# Redesigning a minibinder for Cellvibrio RecX

The target is the regulatory protein RecX from Cellvibrio: MEAESPKPSDIRFAAMNFLAMREHSAKELKEKLGRKYSAWPCLLDSVIQALIEQNLQSDERFATAFIAMRQRQGKGSQLIRLELRERGISAELIAACLDESDAEWQSLACDARRKRFGNQVPHDQRERARQMRFLQTRGFASRHIQQVFNAVDTDYC

The starting binder is an 84-residue minibinder: SEEDEATEEEIAGKKQFLELVTRLIQEAANAEEPDPEEIRGYAKTWFKAHRWLRKNDPGFFKPPPGNMGFTEEDFEGEDDDDDD

All structures and outcomes here are computed, not measured, and real binding may differ.

## Trial 1: valine in place of Thr7

Thr7, in the binder's N-terminal loop, rests against the target's Ala68. With valine there, the binder is predicted to hold the target about as well as the starting design. Valine keeps that contact and reaches the target's Arg72, while binder Glu5 gains a salt bridge and Glu3 loses one. These changes may cancel out, and threonine stays.

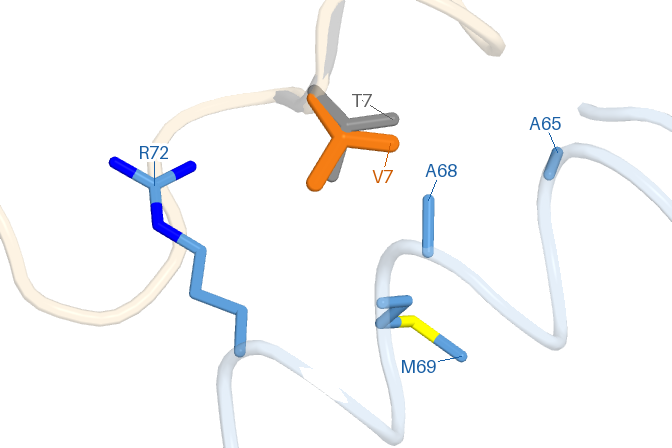
Valine (orange) in place of Thr7 (gray), with the target's Ala68 and Arg72 in blue. The close-ups each come from a single predicted structure, whose polar contacts are dashed; a bond that most other predictions lack is treated as absent in the text.

## Trial 2: threonine in place of Leu20

Leu20, on the binder's first helix, lies against the target's Asn55 and Leu56. Threonine is expected to lower affinity. It reaches only Leu56, and binder Glu3 and Lys14 each lose a polar contact. A shorter, more polar side chain probably covers this patch less well, so leucine stays.

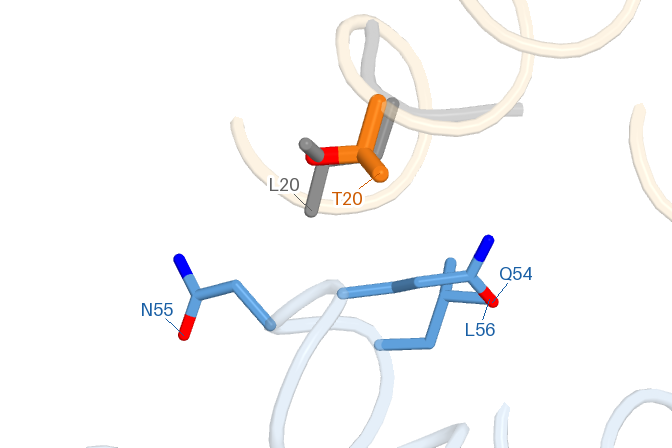
Threonine in place of Leu20, beside the target's Asn55 and Leu56.

## Trial 3: lysine in place of Trp52

Trp52, on the binder's second helix, only grazes the target's Met21. The lysine variant outperforms the starting design in the prediction and becomes the best design so far. Lysine lies against Met21, and binder Ala49 now meets the target's Ala20, although Lys14 loses its hydrogen bond to that residue's backbone. A slender, flexible chain may let the helix settle where a rigid ring could not.

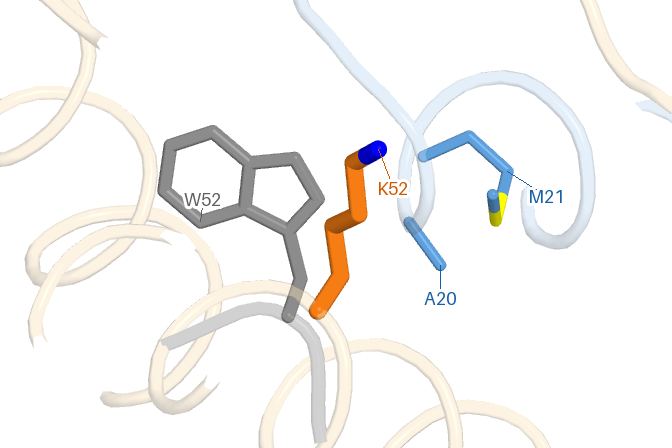
Lysine in place of Trp52, near the target's Ala20 and Met21.

## Trial 4: leucine in place of Ala49, glutamate in place of Asp84

Binder Ala49 sits against the target's Ala20, and Asp84, at the binder's C-terminus, forms a salt bridge with the target's Lys32. The modelled pair binds far more weakly than the best design so far and is dropped. The variant cannot be placed reliably on the target. Crowding by leucine is plausible, but neither replacement is tested alone.

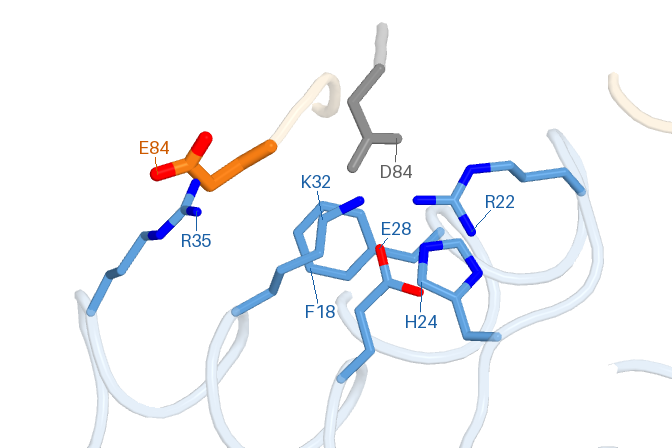
Glutamate in place of Asp84, overlaid on the earlier pose near the target's Arg22 and Lys32.

## Trial 5: valine in place of Glu9

Glu9, on the binder's first helix, touches the target's Thr64 and Ala68. The predicted effect of valine on binding is neutral, and it is not kept. Valine retains only Thr64, but binder Glu10 picks up the target's Ala65 and Arg72, perhaps compensating.

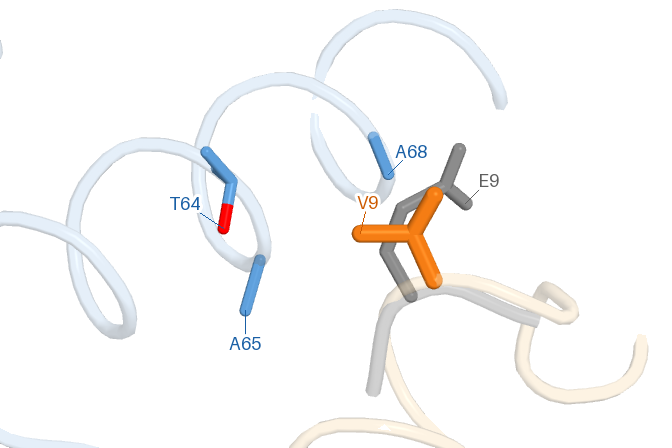
Valine in place of Glu9, facing the target's Thr64 and Ala68.

## Trial 6: arginine in place of both Gly13 and Lys52

Gly13, on the binder's first helix, brushes the target's Glu23 and Arg61, while binder Lys52 lies against the target's Met21. The variant is predicted to bind far less well and is set aside. Arg13 meets Glu23 and Arg52 keeps Met21, but the binder's N-terminal loop loses its bonds to the target's Arg72 and Lys115. Added bulk at position 13 might displace that loop, though either arginine could be responsible.

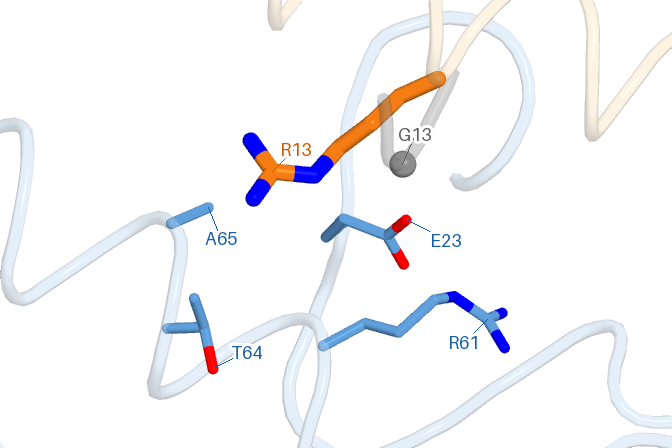
Arginine in place of Gly13, near the target's Glu23 and Arg61.

## Trial 7: phenylalanine in place of Tyr42, valine in place of Ala49

Tyr42, on the binder's second helix, hydrogen-bonds to the target's Arg12 and lies against Arg12, Phe13 and Met16. Binder Ala49 touches the target's Ala20. Together the replacements are expected to lower affinity sharply, and neither is kept.

Phenylalanine, lacking the hydroxyl, retains only Met16. Valine still touches Ala20, but binder Phe17 no longer does. Either the lost hydrogen bond or the extra bulk could be the cause, and new salt bridges from binder Glu5 and Glu38 do not make up the loss.

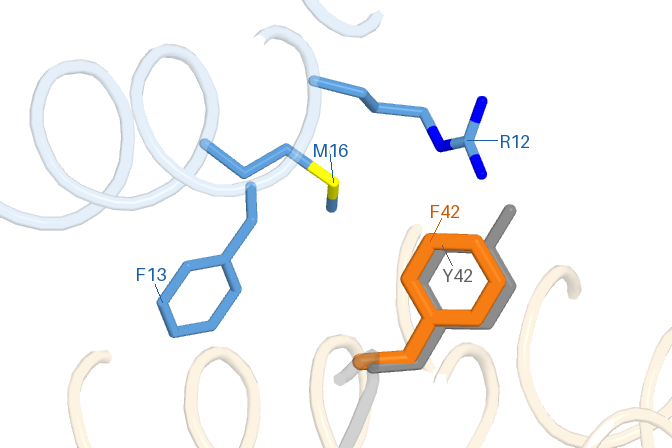
Phenylalanine in place of Tyr42, with the target's Arg12, Phe13 and Met16.

## Trial 8: glutamine in place of Lys48

Lys48, on the binder's second helix, lies across the target's Ala20 and Met21. In the prediction, the glutamine variant performs like the best design so far. Glutamine only skims the target's Asn17 and Ala20, suggesting that lysine's charge and contacts contribute little. Lysine stays.

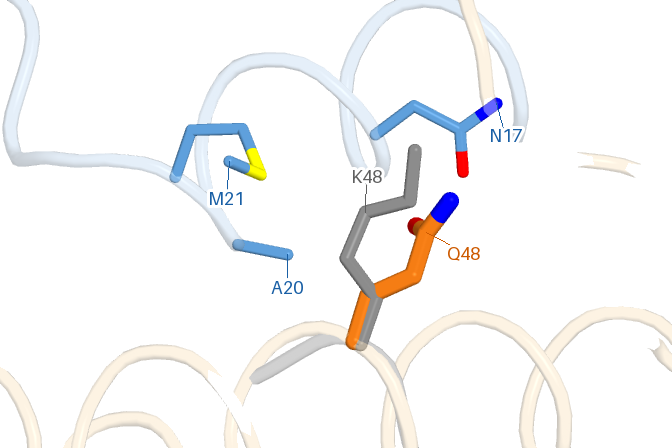
Glutamine in place of Lys48, near the target's Asn17, Ala20 and Met21.

## Trial 9: leucine in place of Glu2, arginine in place of Glu9

Glu2, in the binder's N-terminal loop, makes a backbone hydrogen bond with the target's Arg72, and binder Glu9 touches the target's Thr64 and Ala68. The modelled complex suggests essentially unchanged binding, so the pair is not carried forward.

Leucine moves to the target's Asp99, Glu104, Trp105 and Leu108, while arginine keeps only Thr64. The loop rearranges, apparently trading old contacts for new ones of similar worth.

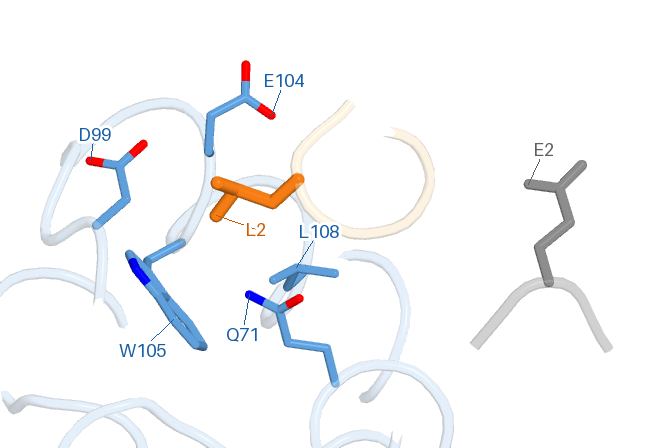
Leucine in place of Glu2 near the target's Glu104, Trp105 and Leu108, with the old binder overlaid on the new pose.

## Trial 10: threonine in place of Ala6

Ala6, in the same binder loop, just reaches the target's Arg72. The computed effect of threonine on binding is neutral, and alanine stays. The contact remains marginal, so the larger side chain seems to find nothing more to hold.

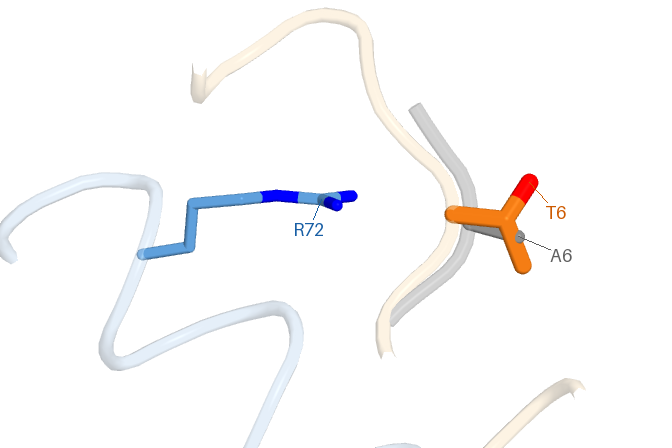
Threonine in place of Ala6, near the target's Arg72.

## Trial 11: asparagine in place of Glu9, arginine in place of Ala49

Binder Glu9 meets the target's Thr64 and Ala68, and binder Ala49 meets the target's Ala20. This variant is predicted to bind far more poorly and is discarded. No dependable binding arrangement emerges. Position 9 has tolerated other residues, whereas every enlargement of Ala49 has accompanied a large loss, so I suspect the arginine, without proof.

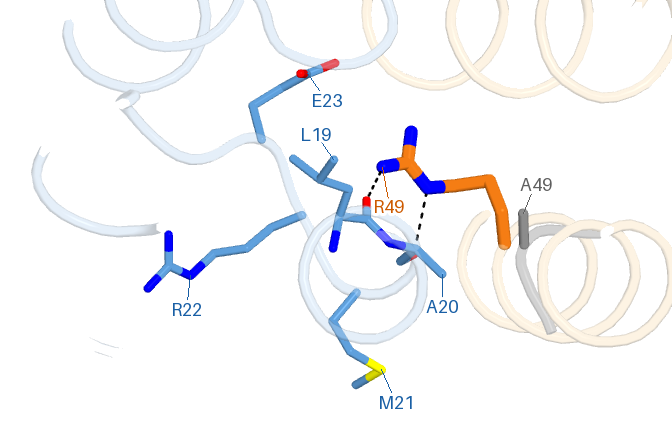
Arginine in place of Ala49, near the target's Ala20, Met21 and Arg22.

## Trial 12: lysine in place of Glu38, valine in place of Tyr42

On the binder's second helix, Glu38 grazes the target's Phe13, and Tyr42 engages the target's Arg12, Phe13 and Met16. The pair is expected to reduce affinity greatly and is not kept. The model finds no trustworthy placement for the binder. Valine lacks tyrosine's ring and hydroxyl, and lysine brings positive charge near Arg12, so either could do harm.

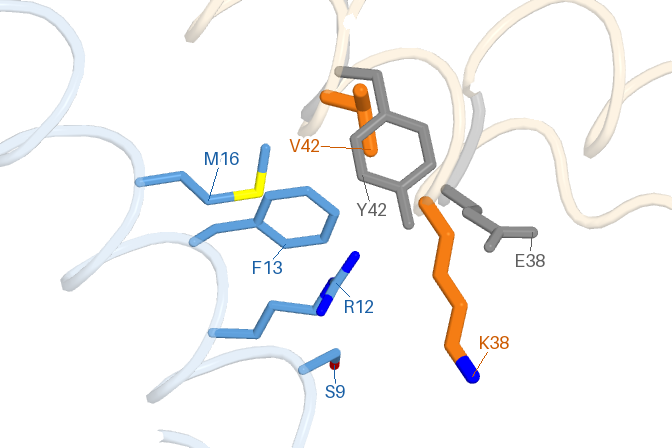
Valine in place of Tyr42 and lysine in place of Glu38, overlaid on the earlier pose by the target's Arg12, Phe13 and Met16.

## Trial 13: glutamate in place of Asp80

Asp80, in the binder's acidic tail, has no lasting contact with the target. The glutamate variant is predicted to perform like the best design so far, and aspartate stays. Glutamate finds no steady partner either. Binder Asp84 loses its salt bridge to the target's Lys32, which suggests that bridge is dispensable.

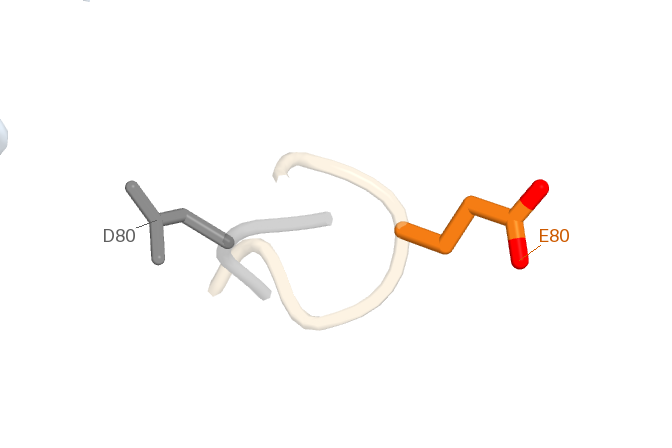
Glutamate in place of Asp80, with the old binder overlaid on the new pose and no target residue close enough to draw.

## Trial 14: valine in place of Thr45, leucine in place of Lys48

On the binder's second helix, Thr45 touches the target's Met16, and Lys48 touches the target's Ala20 and Met21. The modelled complex suggests tighter binding, and this becomes the best design so far.

Valine keeps Met16, presenting a methyl where threonine had a hydroxyl. Leucine keeps both of lysine's partners and adds the target's Asn17, while the binder's Asp84 salt bridge disappears. A more hydrophobic face probably suits this methionine-rich stretch, though this trial cannot divide the credit.

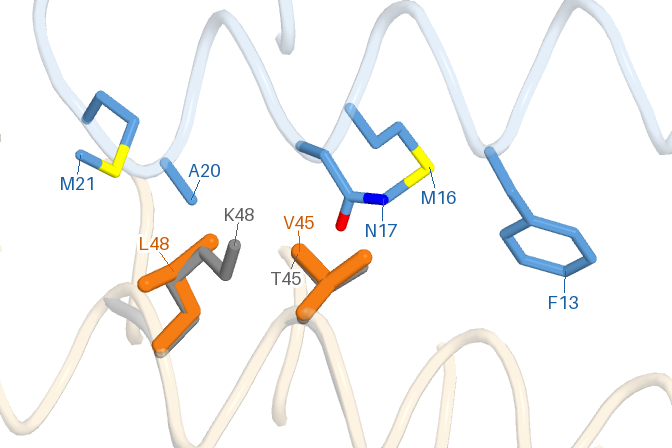
Leucine in place of Lys48 and valine in place of Thr45, against the target's Met16, Asn17, Ala20 and Met21.

## Trial 15: valine in place of Thr7

Binder Thr7 still rests against the target's Ala68. In this background, valine is predicted to be unfavorable for binding, and threonine stays. Valine leaves Ala68 and only grazes the target's Arg72. Binder Glu5 and Glu9 lose contacts, while Ala6 and Glu10 gain some. The same replacement was neutral in trial 1, so its effect may depend on how the loop settles.

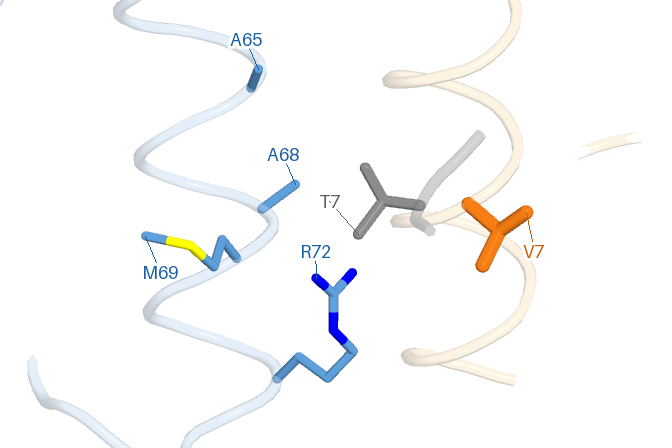
Valine in place of Thr7, near the target's Ala68 and Arg72.

## Trial 16: alanine in place of Glu5

Glu5, in the binder's N-terminal loop, hydrogen-bonds through its backbone to the target's Arg72. The alanine variant is predicted to bind about as well as the best design so far and is not adopted. The bond survives, as one would expect when it needs no side chain.

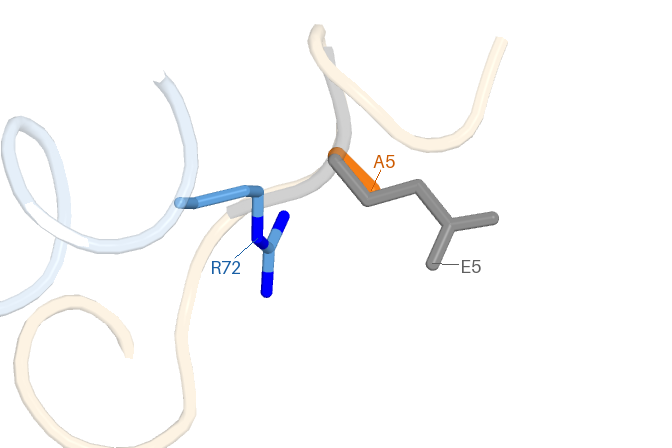
Alanine in place of Glu5, beside the target's Arg72.

## Trial 17: lysine in place of Leu48

Binder Leu48 covers the target's Asn17, Ala20 and Met21. Restoring lysine is expected to leave affinity intact, and leucine stays. Lysine gives up Asn17, and the binder's Asp84 salt bridge returns. Since Val45 remains, it probably supplied most of the gain in trial 14.

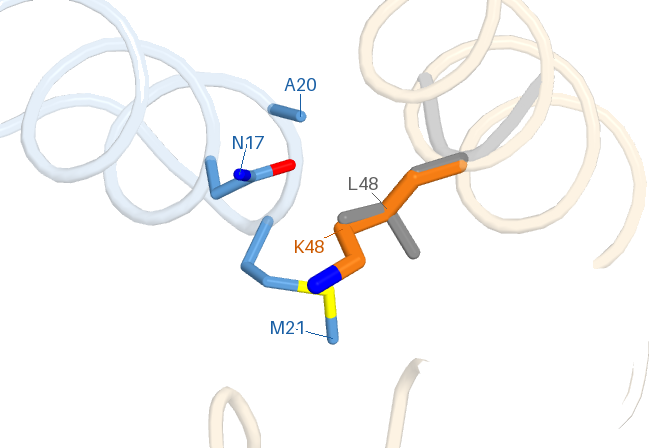
Lysine in place of Leu48, near the target's Asn17, Ala20 and Met21.

## The final design

The best design overall comes from trial 14 and carries Val45, Leu48 and Lys52. It is predicted to bind better than the starting design, with a confidently modelled interface.

Its sequence is: SEEDEATEEEIAGKKQFLELVTRLIQEAANAEEPDPEEIRGYAKVWFLAHRKLRKNDPGFFKPPPGNMGFTEEDFEGEDDDDDD

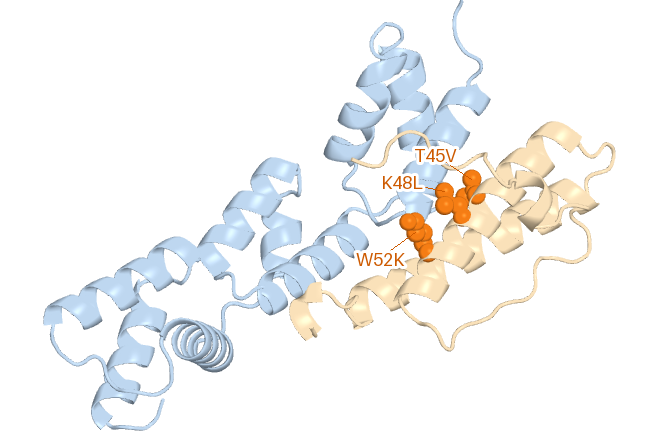
The final complex, with the target pale blue, the binder pale orange and the side chains that differ from the start as orange spheres.

## What RecX wants from a binder

The predictions favor close, largely nonpolar contact with the target's helix from Arg12 to Met21. On the binder's second helix, that means valine at 45 against the methionine surface and lysine rather than tryptophan at 52. Position 48 accepts leucine, lysine or glutamine. Tyrosine at 42, with its ring and hydrogen bond, and a small alanine at 49 look worth preserving, although both were changed only in pairs.

On the binder's first helix, the predictions favor leucine over threonine at 20, which joins Phe17 and Leu24 around the target's Leu56. Glycine is the cautious choice at 13, as is threonine at loop position 7.

Other replacements in the binder's N-terminal loop, and those at 9 and 80, bring no predicted gain, and extra salt bridges are no guarantee of one. The main things to avoid appear to be added bulk at 49, loss of the tyrosine at 42 and a short polar side chain at 20.